# A nanobody against a Sphingomonadaceae response regulator receiver protein

The surface this nanobody covers is a stretch of helices and neighbouring loops, with small hydrophobic side chains among polar and charged ones. It belongs to our target, a putative response regulator receiver protein from Sphingomonadaceae. Every structure and binding outcome here comes from computer prediction, and none has been measured.

Target sequence: MAINKNESAVRRALLVEDDEGVRRSLQLLLHWRGYDVRSYAGAASALTSGDVESADLLIADFNLPDGTGLDVLRSLRNRGWRGRSILITGFHTPAIEADARAQGFDSVLEKPLRQQTLLAAL

Starting nanobody: EVQLVESGGGLVQPGGSLRLSCTASGMTFDRYTMGWYRQAPGNQRELAATISYKGKPTYADSVKGRFTISRDKNTVYLQMNSLKPEDTAVYYCHLFTLDSVTGSDNYWGQGTQVTVSS

In silico complex, binder last:
């Protein structure tokens, strides 16, 4: 059997982050790790895109201009999406951690985000 | 019933300007993100600009520096400057909120044609 490009194939990451600098930095890091990154500055644009169904990974900021990253995952799960999920937050509290875990986030990472910490959560 | 009334489209030469507006009625907008999406023939509908209920704008890379989104009560505006033929599309007003149990509420306008041609 020929080696399928899917073993080294680009997986799709949905990145929802309103800070342009953070968004571009994460987009570059994820691209370097082999992801096809589709990035959005808010929940509305992410959830109205055609990219949601094919995404393997969600990375969402907790604080978005039009909601929270928790709302984004809840909406995706309600649509039957079952990919991996990472919440990033500038303020890591027990309440945020509890809500994220209850909604099914696989990881909750605190900003400023260290490269090694993000890579370990992938 | 929510109604979205779009206006401001038309034919313009490259380098010209247009201002789109969309007035929504039948609801309270204090929790909605308003925006403009566009669709050229043969393409998927894509984001042009949004403005959140907190007043924060976002832009597609292709329109940054040329388009400005703003809102005033129940009306959202898109000022489009330095228009290029690539901006030719049907522009749709879009309202979005996360207050639905099933995910999100979306409302779409019927669209207004913008044509940039010499």

Numbering runs sequentially along each chain, without an antibody numbering scheme. Mutations are always in the binder, and each variant is built on and compared with the incumbent, the best design so far.

At the outset, the binder's CDR2 lies against target P65 and D66, while CDR3 meets target A43, A44, L47, T48 and D71. Framework residues add a hydrogen bond to target T48 and salt bridges to target E20 and R24.

## The CDR3 loop

What does S104D do, at a CDR3 serine that only grazes target S75 and R79? It is predicted to be neutral, so the starting design stays. Although an acid could pair with the arginine, D104 finds no lasting partner in this model.

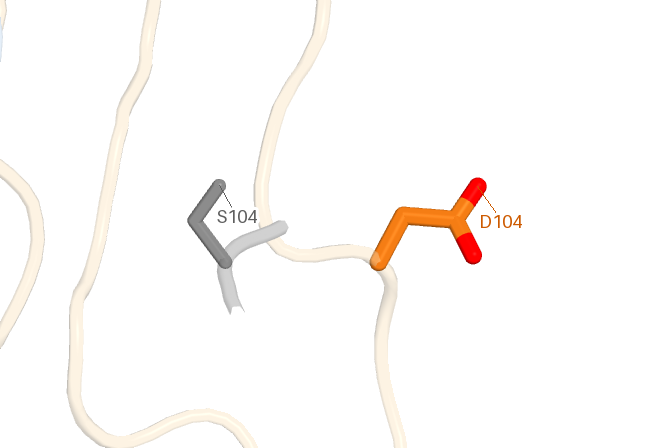
S104D with the old binder overlaid on the new pose and no target residue near enough to draw; close-ups show old side chains in gray, new ones in orange and target residues in blue. The close-ups each come from a single predicted structure, whose polar contacts are dashed; the text goes by what most predictions agree on, which may be fewer bonds.

How about L98F, where the CDR3 leucine rests against target D71? The modelled interaction gets stronger, and this variant becomes the incumbent. F98 keeps D71 and also reaches target A43, L47 and V72, so the larger ring probably fills hydrophobic space that leucine leaves open. Around target T48, binder Y37 trades its hydrogen bond for packing, W108 comes into contact and F96 lets go.

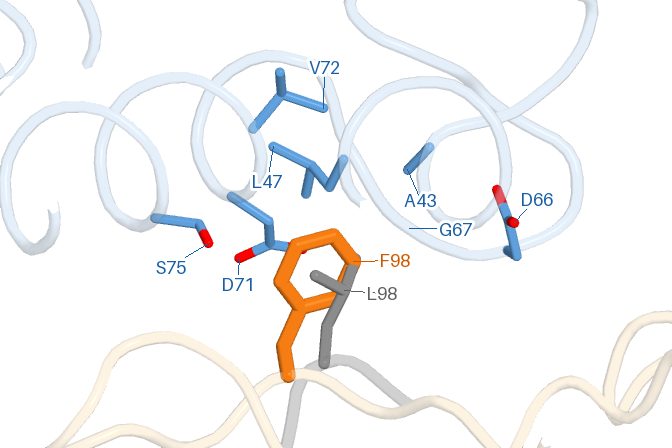
L98F among target A43, L47, D71 and V72.

## CDR2 and CDR1

Binder S52, in CDR2, hydrogen-bonds to the backbone of target P65 and lies against P65 and D66. What happens with S52K? It falls far behind in the prediction, and no reliable binding arrangement emerges. Lysine could in principle pair with D66, but it is probably too long for a spot so close to the target's backbone.

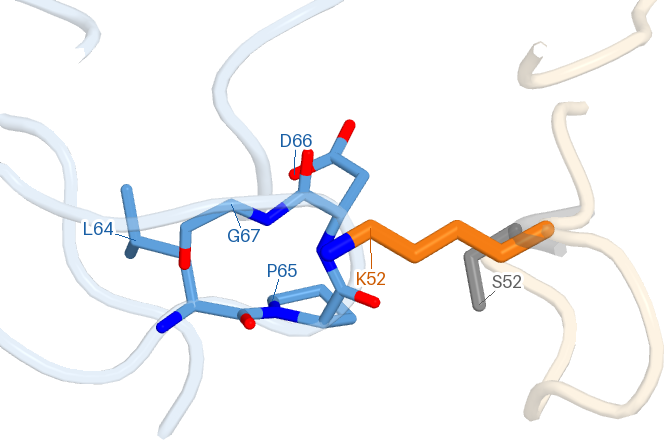
S52K placed on the incumbent's pose, beside target P65 and D66.

In CDR1, T33 touches target A44; what follows from T33N? The mutation is predicted to be strongly deleterious, leaving the binder's placement uncertain. Threonine offers a methyl group suited to an alanine neighbour, and the more polar amide may be a poor substitute.

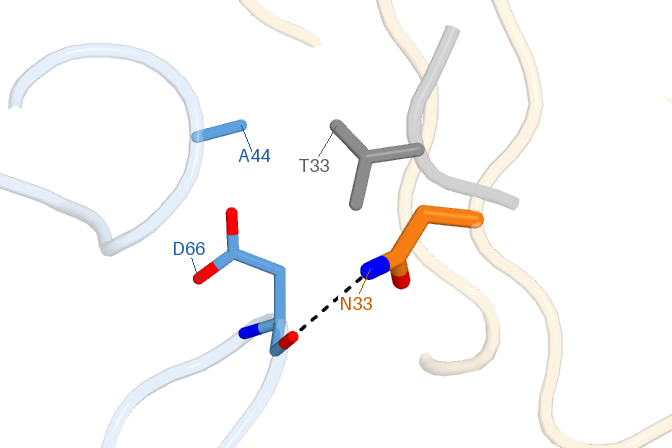
T33N near target A44 and D66.

## The aromatic side chains

What about F96L, which exchanges the CDR3 ring lying on target A44 and L47 for an aliphatic side chain? The modelled interaction gets much weaker, and the complex has no trustworthy pose. Leucine is still hydrophobic, so the size and flat shape of phenylalanine seem to matter.

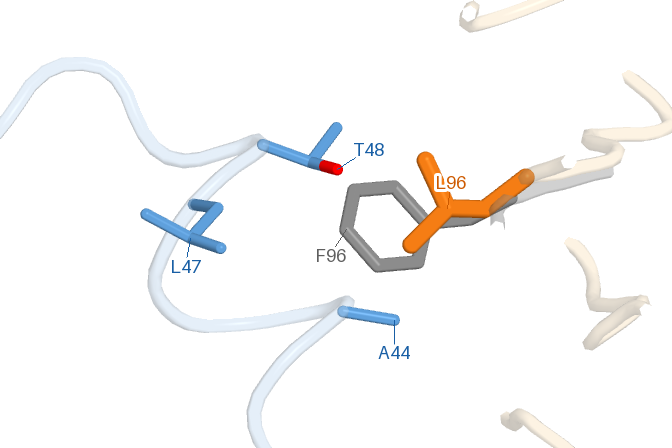
F96L placed on the incumbent's pose, with target A44, L47 and T48.

Binder F98 contacts target A43, L47, D71 and V72. How does another ring fare there, with F98H? It comes out far behind in the prediction, without a dependable binding mode. Histidine is smaller and more polar, and probably suits this largely hydrophobic patch poorly despite the nearby acid.

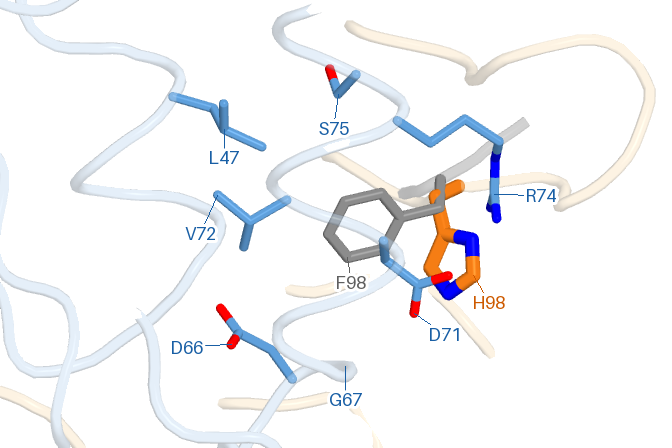
F98H placed on the incumbent's pose, near target L47, D71 and V72.

CDR2's Y53 leans on target D66, so what does a positive charge bring in Y53R? The change is predicted to be deleterious. R53 holds no stable contact with the target, although binder T33 now touches D66. A flexible arginine apparently gives up the ring's packing without earning a salt bridge.

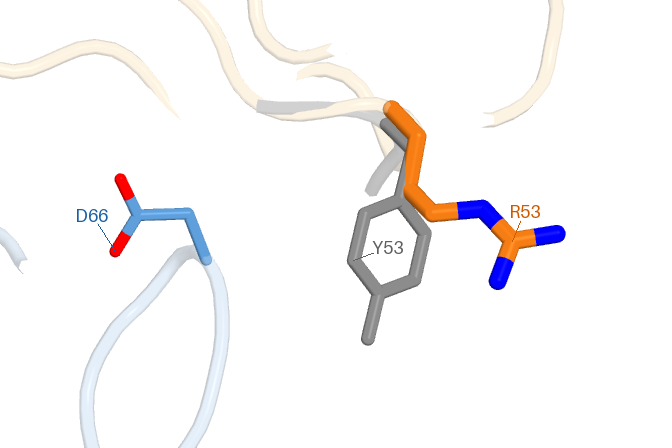
Y53R beside target D66.

## The edges of the site

What is the combined effect of K56R/S100R/V101D? In CDR2, K56 forms a salt bridge with target D18 and touches P65; in CDR3, S100 has no regular partner and V101 just brushes target N78.

The trio comes out ahead in the prediction, and all of it is carried forward. R56 preserves the lysine's contacts, R100 and D101 only skim N78, and binder T33 picks up target D66. These contacts do not clearly explain the gain, and no single mutation can take the credit.

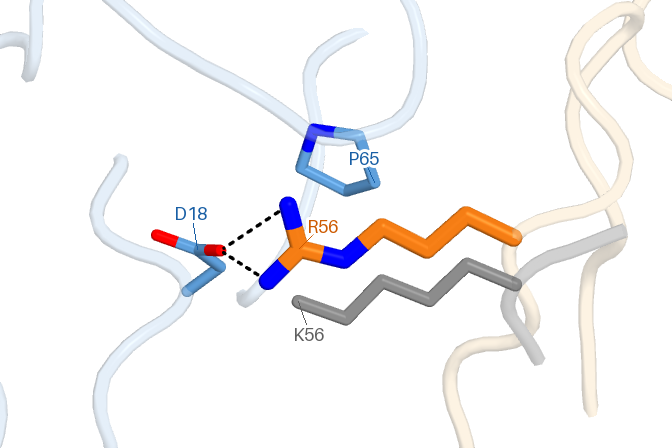
K56R with target D18 and P65.

In this incumbent, binder S104 hydrogen-bonds to target R79. What does S104D do now? This time it is predicted to be beneficial, and it is kept. D104 makes a salt bridge with R79 and a hydrogen bond to target S75. Binder G103 loses its backbone bond to S75, while F98 gains contact with target V72. The same mutation was neutral earlier, which suggests that the intervening changes have positioned the loop where an acid can reach the arginine.

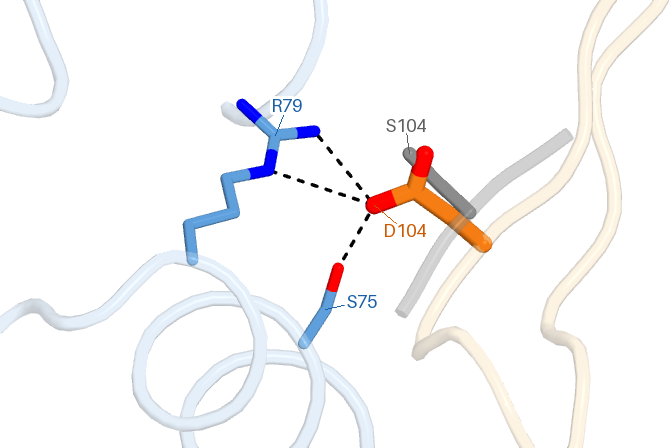
S104D with target S75 and R79.

## Position 52 and the tip of CDR3

Binder S52 still bonds to the backbone of target P65 and touches D66. What difference does one methyl group make, in S52T? A large one: the modelled interaction gets far weaker. T52 lies against P65 and D66 but lacks the hydrogen bond. Binder T33, L47 and T58 also lose their contacts with target D66, S45 and A41, respectively, as though the extra bulk nudges the binder out of register.

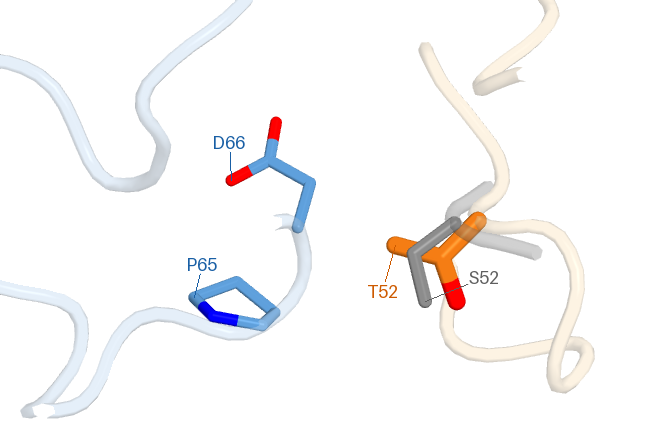
S52T against target P65 and D66.

How does S52N/K54G/D104N turn out? It alters that same serine, a CDR2 lysine with no persistent target contact, and the aspartate that engages target S75 and R79. The combination is predicted to be severely deleterious, with no convincing pose. Crowding at 52, a looser CDR2 backbone and the lost charge at 104 could each contribute, but this variant cannot separate them.

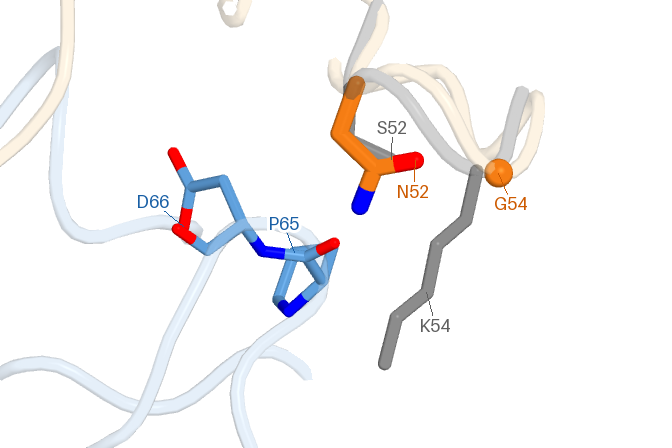
S52N and K54G placed on the incumbent's pose, near target P65 and D66.

Binder G103 lightly touches target S75 and N78. What happens when G103S gives it a side chain? The variant finishes behind in the prediction. S103 has no consistent contact, and binder F98 slips away from target V72 and S75. Glycine may allow a backbone shape that serine adopts less easily.

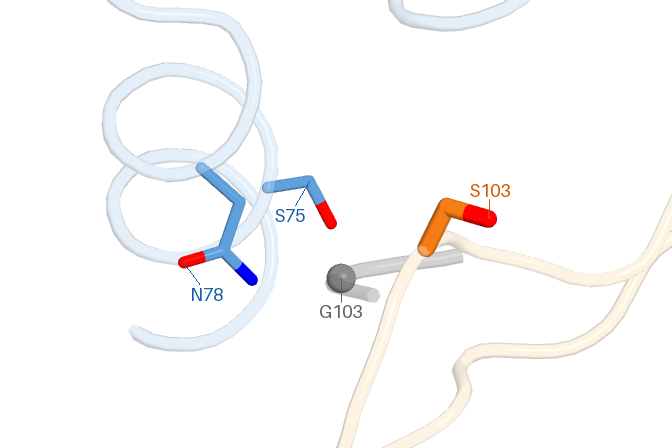
G103S near target S75 and N78.

And D101N, which removes the charge from a binder residue at the fringe of target N78? The modelled interaction is essentially unchanged, so D101 stays. N101 brushes N78 just as lightly, suggesting that the charge here matters little.

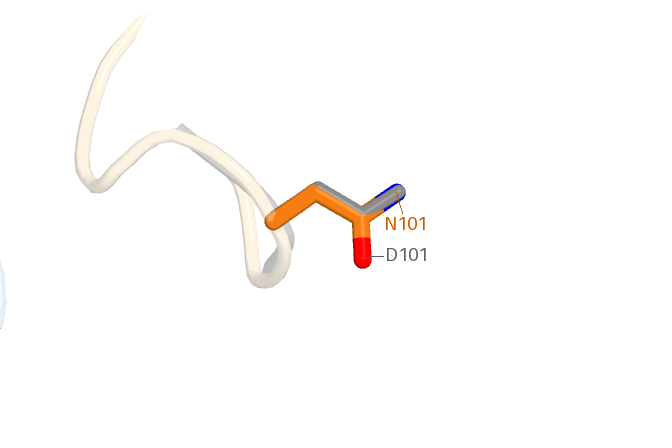
D101N, with no target residue near enough to draw.

What does S52N do alone, at the serine that meets target P65 and D66? It lands far behind in the prediction. N52 retains the hydrogen bond to the P65 backbone and touches that proline, but loses D66. Binder T33 leaves target A44, while Y37 bonds to target T48 and F98 reaches target G67.

Keeping the hydrogen bond is evidently not enough. Lysine, threonine and asparagine are all larger than serine, which makes limited room the likeliest common explanation.

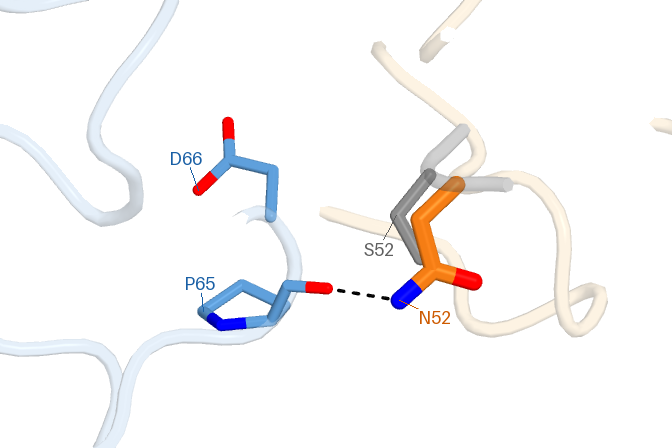
S52N beside target P65 and D66.

## CDR3 along the target helices

Binder F96 covers target A44 and L47; what does an added hydroxyl do in F96Y? The modelled interaction weakens. Y96 keeps that packing and even hydrogen-bonds to target R79. However, binder F98 loses target V72 and S75, and R100 comes near the like-charged target R74, although K64 moves away from target R23. Accommodating the hydroxyl may shift the loop at a cost that the new bond does not repay.

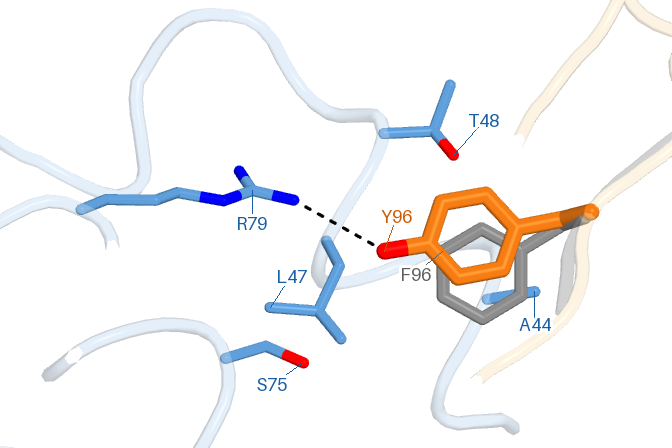
F96Y with target A44, L47 and R79.

What of T102Y, at a CDR3 threonine that has only glancing contact with target N78? It is predicted to be highly deleterious. Y102 settles on no target residue, and binder F98 loses target V72. Such small contact changes do not explain so large a drop, though the bulky ring may disturb the loop's shape.

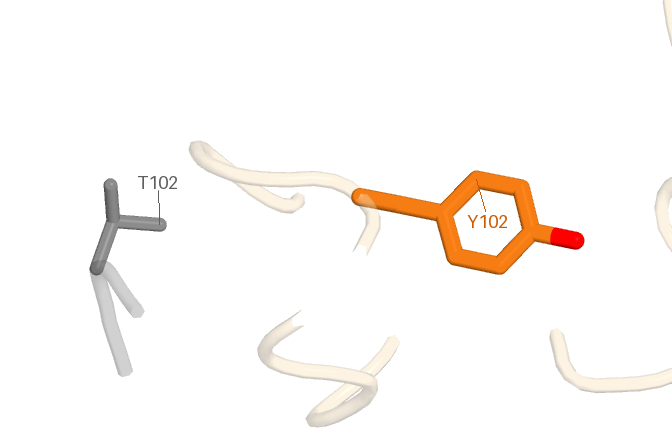
T102Y with the old binder overlaid on the new pose and no target residue near enough to draw.

What should we expect of R56Y/F98E/G103T? Binder R56 pairs with target D18 and touches P65, F98 spans target A43, L47, D71, V72 and S75, and G103 skims target S75 and N78. The modelled interaction becomes much weaker, and no pose can be trusted. The variant removes a salt bridge, puts an acid by hydrophobic residues and D71, and restricts the loop, so the blame cannot be assigned to one change.

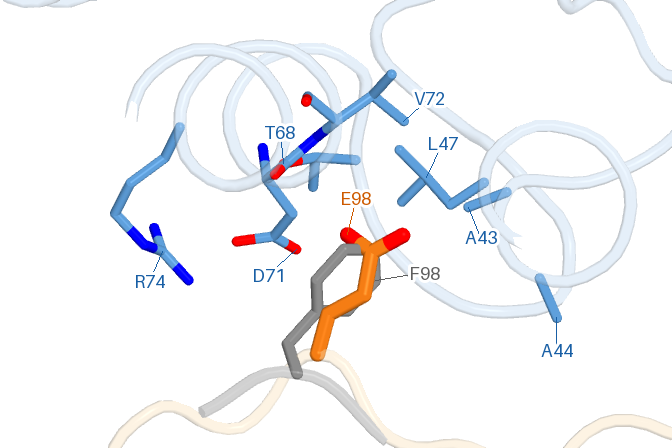
F98E placed on the incumbent's pose, among target A43, L47, D71 and V72.

At the base of CDR3, H94 sits against target T48. What does H94Q do to that encounter? It comes out ahead in the prediction and becomes the incumbent. Q94 hydrogen-bonds to T48, plausibly because its flexible amide can align with the threonine better than the ring can. The backbone of binder G103 also regains its bond to target S75. F98 loses target V72 and S75 here too, so that loss alone is unlikely to explain the earlier setbacks.

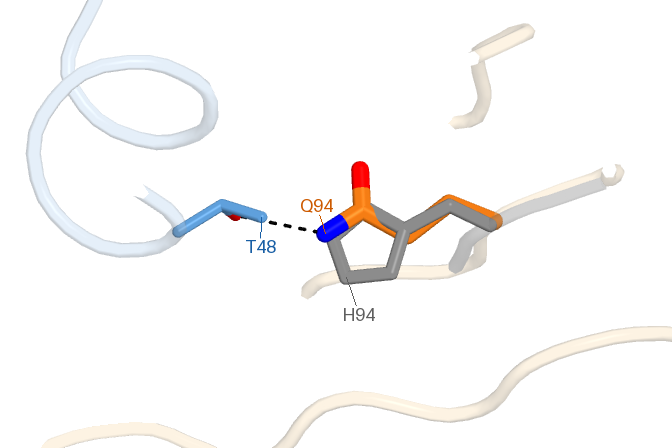
H94Q with target T48.

How does R56Y/F98L/D104G compare? It replaces the binder residues that meet target D18 and P65, then A43, L47 and D71, then S75 and R79. The prediction puts it far behind, with the binder's position unresolved. Giving up salt bridges at both edges while shrinking the central side chain probably removes too much support, though the individual costs are unknown.

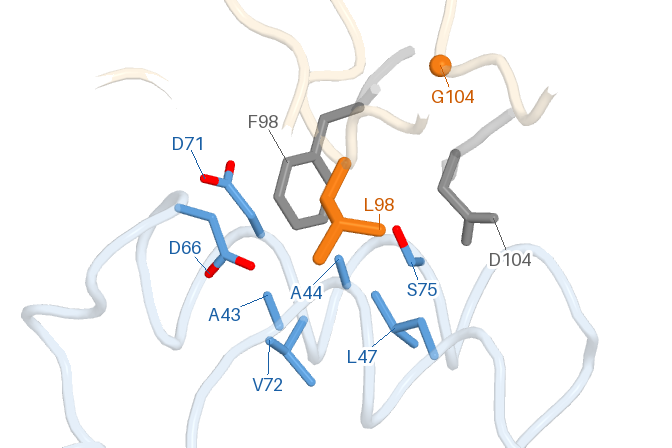
F98L and D104G placed on the incumbent's pose, near target A43, L47, D71 and S75.

## The whole interface

The best design overall carries K56R/H94Q/L98F/S100R/V101D/S104D. Its predicted binding is far stronger than that of the start, and its interface is modelled with confidence.

Final nanobody: EVQLVESGGGLVQPGGSLRLSCTASGMTFDRYTMGWYRQAPGNQRELAATISYKGRPTYADSVKGRFTISRDKNTVYLQMNSLKPEDTAVYYCQLFTFDRDTGDDNYWGQGTQVTVSS

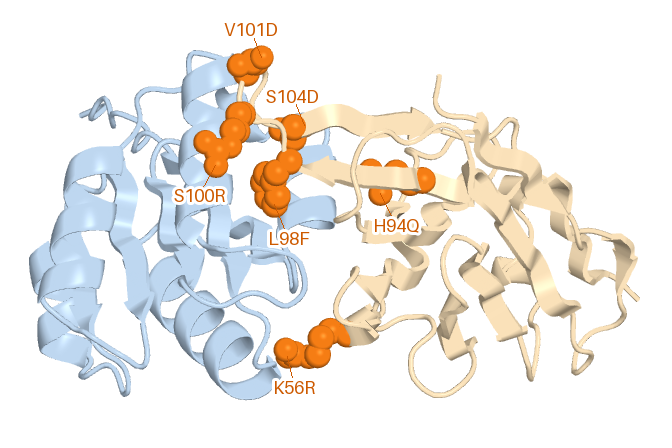
The final complex, with the target in pale blue, the binder in pale orange and side chains that differ from the start as orange spheres.

## What the target wants from a binder

The predictions favor phenylalanines at binder positions 96 and 98, covering target A43, A44, L47 and D71. Smaller or more polar replacements do worse. Beside them, the models favor T33 against target A44 and the amide of Q94 bonding to target T48.

At the target's P65 and D66 loop, the predictions favor a small serine at binder position 52, and tyrosine over arginine at 53. At the edges, they favor an acid at 104 for target S75 and R79, provided the loop brings it within reach. The best design also keeps a positive residue at 56 facing target D18, though that charge is never tested alone.

The changes to avoid, by these predictions, are enlarging binder position 52, adding a side chain at 103, putting a bulky ring at 102, and introducing a charge merely because an opposite one lies nearby.